# Nanobody design against an E2F/DP family winged-helix DNA-binding domain

Target sequence: HKIRSGVSGKLLPSETSLRSRCDTSLGLLTQKFADMLRHSPDGVLDLNVVCQKLGAPKRRVYDITNVLEGIKLIRKKSKSHIQWL

Starting nanobody, numbered sequentially rather than by an antibody scheme: QVQLVESGGGVVQAGGSLRLSCAASGSHFYIGADAWYRQAPGNVRRLVAAILNVVGYKNYEDSVRGRFTISRDNAENTVSLQMNSLKPEDTAIYYCNVLAEGERDGRLFKSWGQGTQVTVSS

Modelled complex:
């Protein structure tokens, strides 16, 4: 919590780790996106900041955000900024 | 390869309810997000609802918000759409869509179900 679950601080595998594979890049990045967006003052996230904080390749971040935009979970406000829908 | 099996469609009177289900099977992939789309005759396929698997964030098309609920069962790799207060305007073919990541190569891909008909009679 995962801990426990999942939950909040948690973090634990009984519900997420092996079966959900939270350690895959899709699972990890979308969790971090959601966390960062949830704490964003205006619901907008700068993808350059995401790459810096997560240490993730820019190409991978854009691959994931392009897909999330395609299913309308986010929209792109500009080349490098996304907003939670 | 991921295979999607949709169920739960049918004919229902206005005001009624239906629950659609979409079970994913196969090996060597992880599902990161799910969506339901619908296509009415003569129109394009449009998003109805989506859910981000890990965090559970959901979004809905405005015309179904408050009436439809998307949910996911990670143990069964199944996404569902509970449709309440159905209207004739909800008549369409409903398609399940998943965003998945290959377990071994990390590549992202989408897969679609074959569709299930929902018909709401007045």
């Amino acid at each position: 919590h995962k801990i426990r679950s999942g939950v909040s601080g948690k973090l634990l595998p009984s519900e997420t780790s092996l079966r959900s594979r939270c350690d895959t890049s899709l699972g990890l990045l979308t969790q971090k996106f959601a966390d960062m967006l949830r704490h964003s003052p205006d619901g907008v996230l700068d993808l350059n900041v995401v790459c810096q904080k997560l240490g993730a390749p820019k190409r991978r971040v854009y691959d994931i955000t392009n897909v999330l935009e395609g299913i309308k979970l986010i929209r792109k406000k500009s080349k490098s900024h996304i907003q939670w829908l | 390869q991921v295979q999607l099996v949709e169920s739960g469609g049918g004919v229902v009177q206005a005001g009624g309810s239906l629950r659609l289900s979409c079970a994913a099977s196969g090996s060597h992939f992880y599902i990161g997000a799910d969506a339901w789309y619908r296509q009415a005759p003569g129109n394009v396929r449009r998003l109805v609802a989506a859910i981000l698997n890990v965090v559970g964030y959901k979004n809905y098309e405005d015309s179904v918000r408050g009436r439809f609920t998307i949910s996911r069962d990670n143990a069964e790799n199944t996404v569902s759409l509970q449709m309440n207060s159905l209207k004739p305007e909800d008549t369409a073919i409903y398609y399940c869509n998943v965003l998945a990541e290959g377990e071994r190569d990390g590549r992202l891909f989408k897969s679609w179900g074959q569709g299930t008909q929902v018909t709401v009679s007045s």

Every structure and binding outcome described here is a computational prediction, not a measurement.

## A35S and L99Y

The bottom line on A35S with L99Y is improved predicted binding, and this variant becomes the working design. In CDR3, Tyr99 rests on target Val67, as leucine did, while Ser35 in CDR1 gives up a faint contact with target Ile71. The nanobody shifts, bringing its Ile31 against target Leu26 and Gly27 and drawing its Leu52 off target Thr30. The larger ring may fit the helix surface better, but the two replacements cannot be separated.

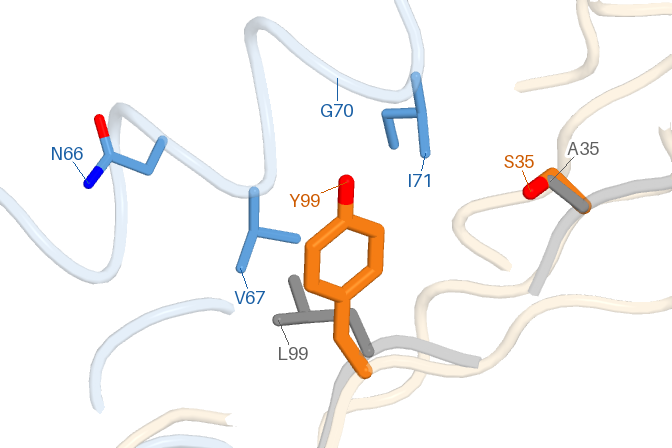
L99Y and A35S near target Asn66, Val67, Gly70 and Ile71, with the old binder overlaid on the new pose (old side chains gray, new ones orange, target blue). Each close-up shows one of several predicted models, with close polar atoms joined by dashes; the text goes by what most predictions agree on, which may be fewer bonds.

## Y57V and N59A

With Y57V and N59A in CDR2, the target is predicted to be engaged less well than by the working design, which stays as it is. Tyr57 hydrogen-bonds to the target backbone at Ile71, Lys72 and Leu73, whereas valine only lies against target Leu73 and Trp84. Position 59 makes marginal contact as either residue. Leaving neither side chain able to hydrogen-bond to this loop may explain the loss.

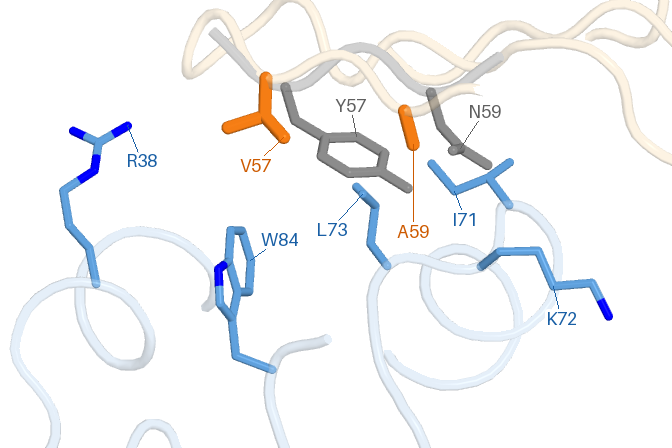
Y57V and N59A beside target Arg38, Ile71, Lys72, Leu73 and Trp84.

## S27T and Y99R

The variant with S27T and Y99R performs worse than the working design in the prediction and is dropped. Binder position 27 has no lasting contact either way. Arg99 keeps target Val67 and reaches Gly70, while binder Tyr57 leaves target Leu73 and hydrogen-bonds to Arg38. A positive charge may be unwelcome on this largely nonpolar patch of a basic target, though arginine is not tested alone.

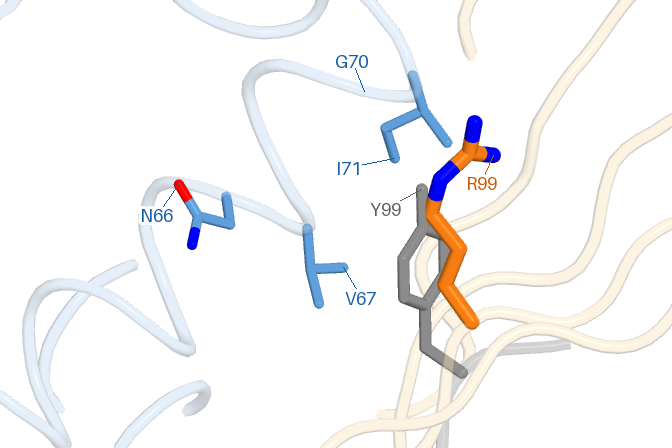
Y99R beside target Asn66, Val67, Gly70 and Ile71.

## V54T and L108H

V54T with L108H gives much poorer predicted binding, and neither is kept. Thr54 in CDR2 meets target Gln31 as valine did. In CDR3, Leu108 covers target Leu26, Asp63 and Val67; histidine loses Val67 and hydrogen-bonds to Arg60 and Asp63. Binder Gly106 also loses its backbone bond to target Arg60. Both replacements add polarity at the interface, and the new bonds probably fail to repay the lost hydrophobic burial.

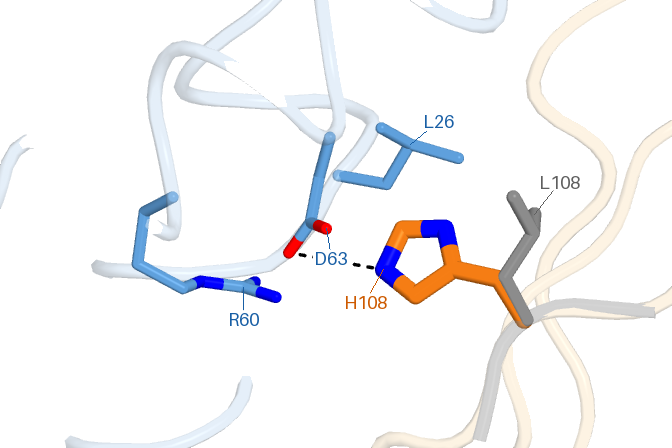
L108H with target Leu26, Arg60 and Asp63, the old binder overlaid on the new pose.

## Y57E and G106F

With Y57E and G106F in place, the modelled nanobody engages the target better, and both are carried forward. Glu57 trades the tyrosine's backbone bonds for packing on target Leu73 and Trp84, and binder Asn59 now bonds to the backbone of target Ile71. In CDR3, Phe106 lies on target Arg21 and Ser25, where glycine offered a backbone bond to Arg60. Binder Leu52 also regains target Thr30.

Glutamate touches the same residues that valine did, so the difference may lie in its charge, the retained Asn59 or the new ring.

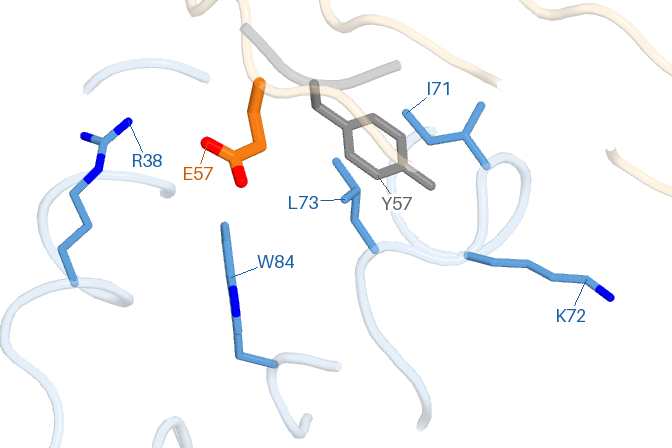
Y57E beside target Arg38, Ile71, Lys72, Leu73 and Trp84.

## A50G and L52R

The variant with A50G and L52R in CDR2 is predicted to perform far worse and is rejected. It has no reliable bound arrangement, so only the old contacts can be read. Ala50 sits against target Ile71, and Leu52 fits among target Thr30, Leu68, Ile71 and Leu73. Arginine would probably force a long, charged side chain into this hydrophobic hollow, while glycine removes packing beside it.

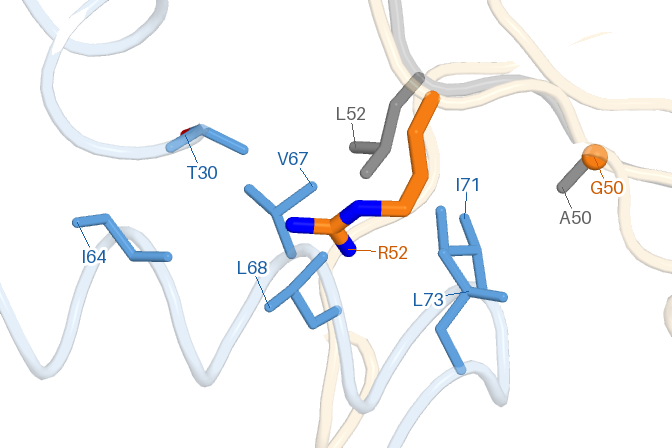
L52R and A50G overlaid on the earlier design's pose, with target Thr30, Ile64, Val67, Leu68, Ile71 and Leu73.

## G32I

The result for G32I is improved predicted binding, and it joins the working design. Glycine at this CDR1 position makes no persistent contact, whereas isoleucine packs against target Leu26 and Val67. Binder Phe106 leaves target Arg21 as the pose adjusts. This lone replacement can take the credit, most likely because its branched side chain fills space between nonpolar residues on two helices.

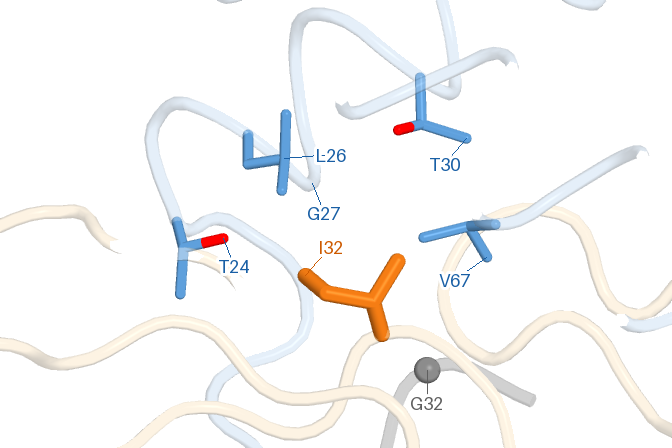
G32I among target Thr24, Leu26, Gly27, Thr30 and Val67.

## H28Q and I32Y

With H28Q and I32Y, predicted engagement is weaker, so the working design stands. Binder position 28 stays out of steady contact. Tyr32 keeps target Leu26 but exchanges Val67 for Gly27, and binder Val55 comes off target Ala34. The ring seems too bulky for the space that isoleucine fills.

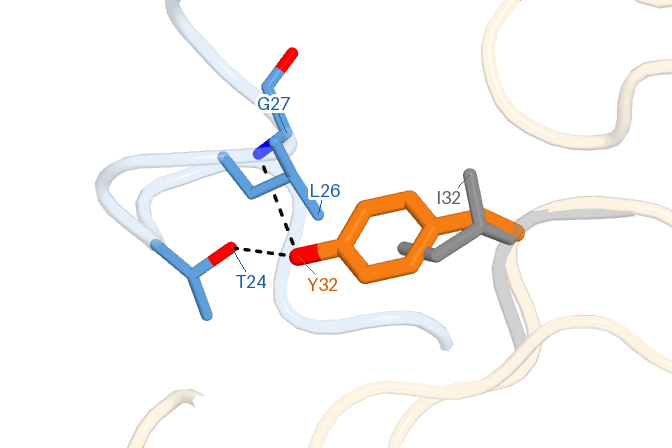
I32Y with target Thr24, Leu26 and Gly27, the old binder overlaid on the new pose.

## F29I and Y99W

The variant with F29I and Y99W is modelled on par with the working design and is not adopted. Ile29 loses the phenylalanine's glancing contact with target Arg21. Tyr99 by now spans target Val67, Gly70 and Ile71, while tryptophan covers Asn66 and Val67. The larger ring appears to exchange one part of the helix for another without gain.

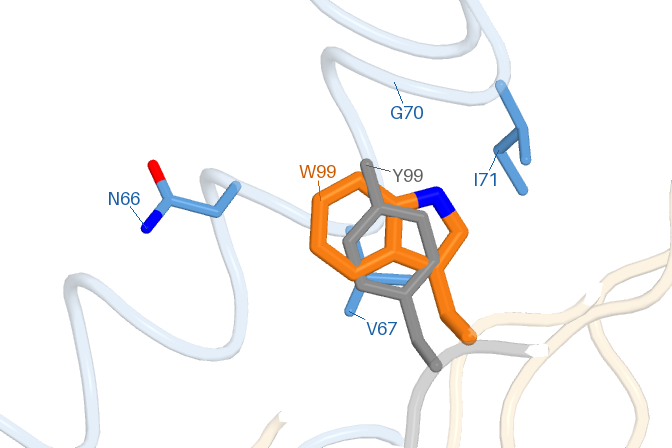
Y99W beside target Asn66, Val67, Gly70 and Ile71.

## N59Y and E101A

N59Y with E101A leaves predicted binding essentially unaffected, and neither is retained. Tyr59 leans on target Lys72 in place of the asparagine's backbone bonds to Ile71 and Lys72. In CDR3, Ala101 still touches target Leu26 but lacks the glutamate's bond to that residue's backbone and its salt bridge to Arg60. New packing, including binder Ile32 on target Thr30, may compensate, or these polar links may add little over their contacts with water.

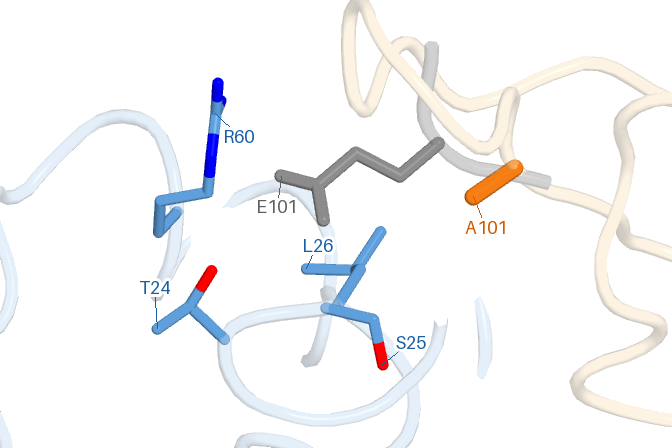
E101A beside target Thr24, Ser25, Leu26 and Arg60.

## R104N

With R104N, the target is predicted to be engaged as well as before, and the working design keeps arginine. Neither side chain at this CDR3 position holds a contact with the target, which fits the lack of effect.

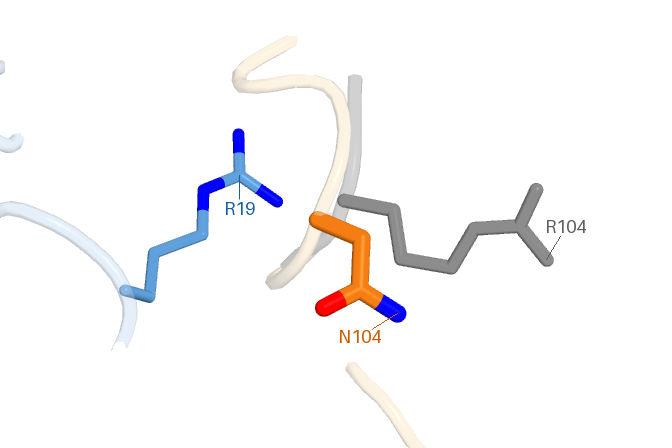
R104N near target Arg19, the old binder overlaid on the new pose.

## N59Y and F106I

The variant with N59Y and F106I performs about level with the working design in the model and is set aside. Tyr59 again substitutes packing on target Lys72 for hydrogen bonds. Phe106 at this stage bonds to target Arg60 through its backbone, and isoleucine only grazes that residue. Neither the ring nor this bond seems essential.

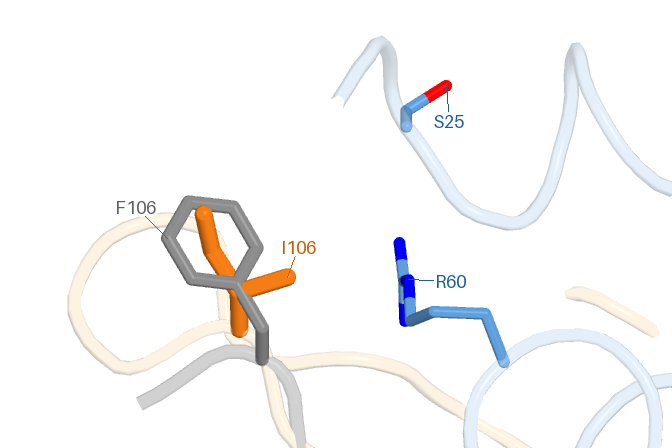
F106I beside target Ser25 and Arg60.

## D34T and D105T

D34T with D105T improves predicted binding, and both enter the working design. Position 34 in CDR1 and position 105 in CDR3 make no steady target contact before or after. The pose shifts and binder Val54 gains target Thr30, but the contacts do not really explain the result. Removing two charges may act indirectly, through the shape of the binder's loops.

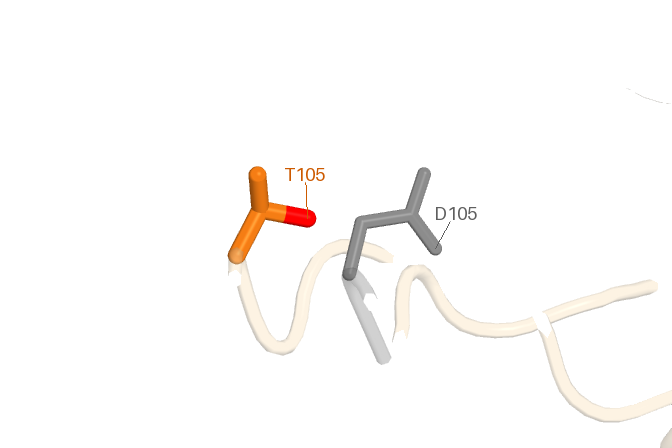
D105T, with no target residue close enough to draw.

## F29H and L52S

With F29H and L52S, the target is engaged less well in the prediction, and the variant is discarded. Binder position 29 has no stable contact as either residue. Ser52 only brushes target Ile71, abandoning the leucine's packing on Thr30, Leu68 and Leu73. Binder Glu57 gains a salt bridge to target Arg38, apparently too little to offset the emptied hollow.

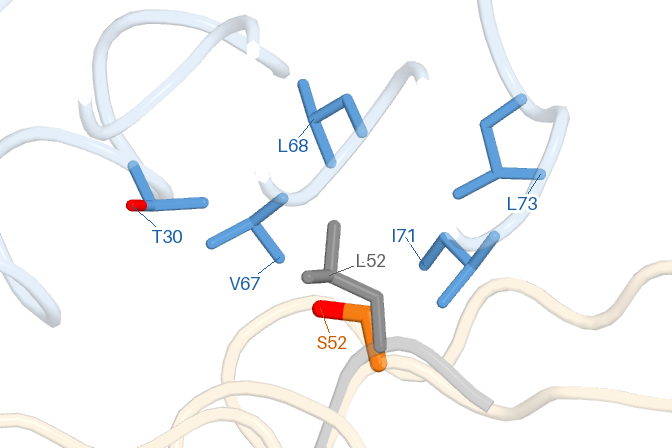
L52S with target Thr30, Val67, Leu68, Ile71 and Leu73.

## Y30T and F106L

The variant with Y30T and F106L is computed to match the working design, which is unchanged. Thr30 in the binder's CDR1 loses the tyrosine's packing on target Arg19, and Leu106 keeps only a light touch on target Arg60 instead of a backbone bond. Both contacts appear peripheral.

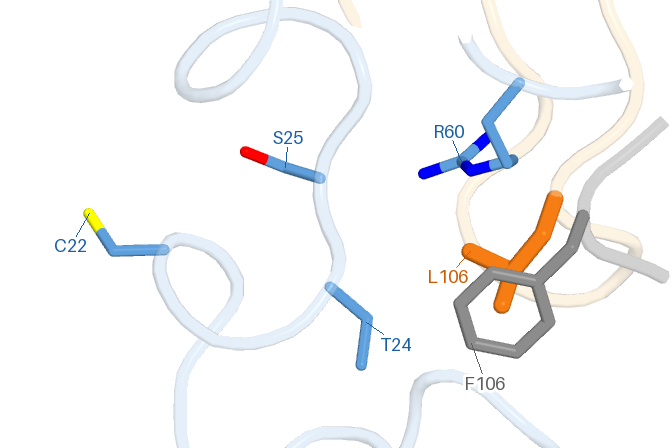
F106L near target Cys22, Thr24, Ser25 and Arg60.

## Y30R and Y99D

Y30R with Y99D makes no clear difference to predicted binding and is not carried forward. Binder Arg30 meets target Ser25 instead of Arg19. Asp99 holds target Val67 but not Gly70 or Ile71, and binder Ile32 also slips off Val67. The contacts do not explain why these losses are tolerated; a negative charge may suit this basic target, or Arg30 may compensate.

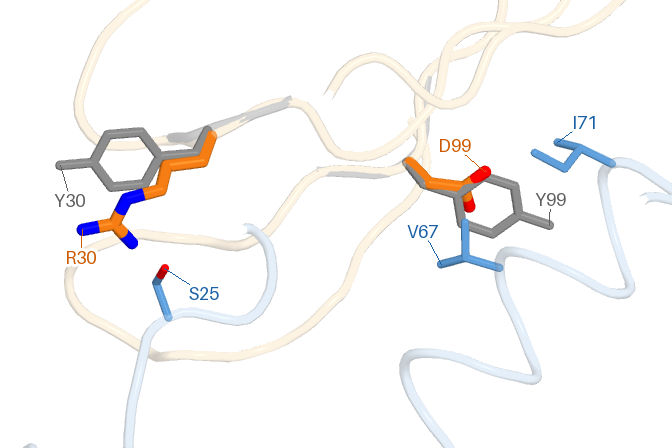
Y99D and Y30R with target Ser25, Val67 and Ile71, the old binder overlaid on the new pose.

## E101D and F106L

With E101D and F106L, modelled engagement is about as good as the working design's, and neither is taken up. The shorter Asp101 keeps the salt bridge to target Arg60 and the packing on Leu26 but loses the bond to the Leu26 backbone. Leu106 uses its own backbone to bond with target Arg59 and Arg60. This part of CDR3 seems to accept several arrangements.

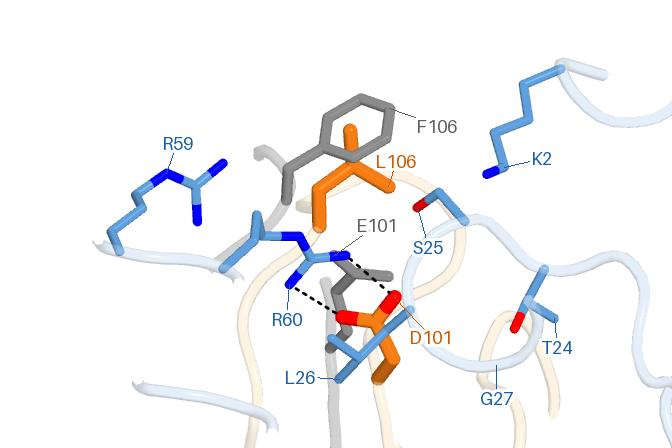
E101D and F106L with target Lys2, Thr24, Ser25, Leu26, Gly27, Arg59 and Arg60.

## K110L

The K110L variant is predicted to perform on par with the working design, so lysine stays. This CDR3 position has no sustained target contact with either residue. A shift in pose takes binder Tyr99 off target Ile71 at no evident cost.

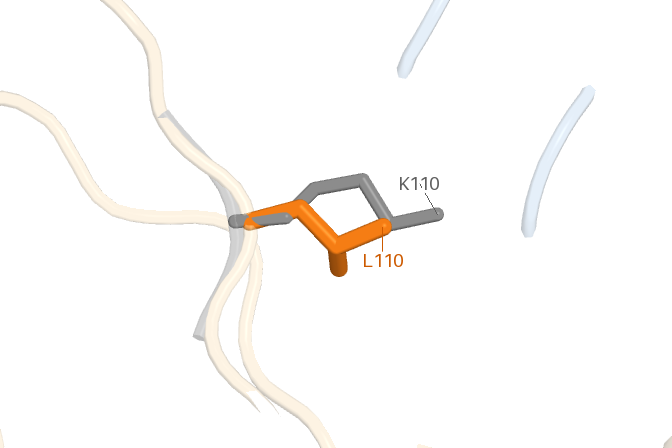
K110L, with no target residue within drawing range.

## G26S and S35G

G26S with S35G leaves predicted binding about the same, and the working design is retained. Binder position 26 makes no steady contact either way, and Gly35 loses only the serine's faint touch on target Ile71. The tolerance for glycine suggests that the Ser35 side chain contributes little.

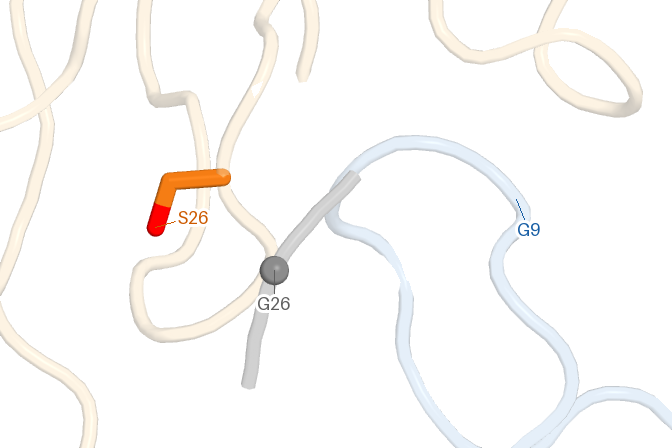
G26S near target Gly9.

## The resulting design

The best design overall carries G32I, D34T, A35S, Y57E, L99Y, D105T and G106F. It is predicted to bind far better than the starting nanobody, with a confidently modelled interface.

Final sequence: QVQLVESGGGVVQAGGSLRLSCAASGSHFYIIATSWYRQAPGNVRRLVAAILNVVGEKNYEDSVRGRFTISRDNAENTVSLQMNSLKPEDTAIYYCNVYAEGERTFRLFKSWGQGTQVTVSS

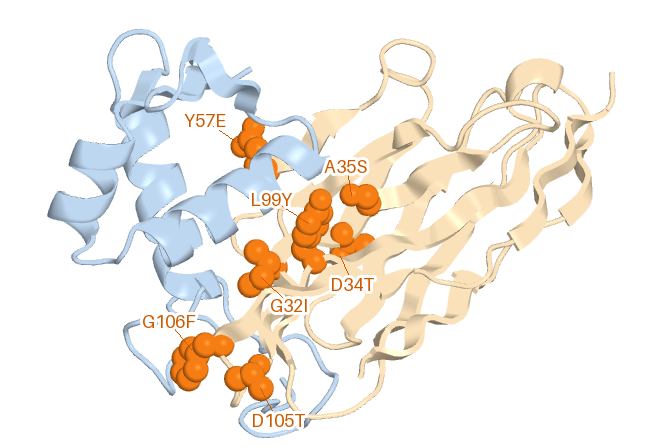
The final complex, target pale blue and binder pale orange, with side chains that differ from the start shown as orange spheres.

## What this target wants from a binder

The predictions favor aliphatic side chains on the hydrophobic surface formed by target Leu26, Val67, Leu68, Ile71 and Leu73. Binder Leu52, flanked by Ala50, fills the hollow beside target Thr30, while Ile32 and Leu108 each span target Leu26 and Val67. Isoleucine at 32 has the most direct support, since it is tested alone. Framework Leu47 covers target Ile71 and Lys72, and binder Val54 and Val55 meet target Gln31.

The surrounding positions allow more choice. Tyrosine at binder position 99 is favored over target Val67, though variants with tryptophan or aspartate hold level. Glu57 suits the surface of target Leu73 and Trp84, at least in its pairing with Phe106. The polar links from binder Asn59 and Glu101 appear replaceable, as do the rings at 30 and 106. Threonines at 34 and 105 are favored together, for reasons that remain unclear.

The predictions argue against arginine or serine at binder position 52, tyrosine at 32, arginine at 99, polar residues at 54 and 108 together, and small nonpolar residues at 57 and 59 together. Each warning comes from a paired replacement, so individual blame is inferred. Across these variants, a new hydrogen bond or salt bridge does not make up for disturbing the central hydrophobic fit.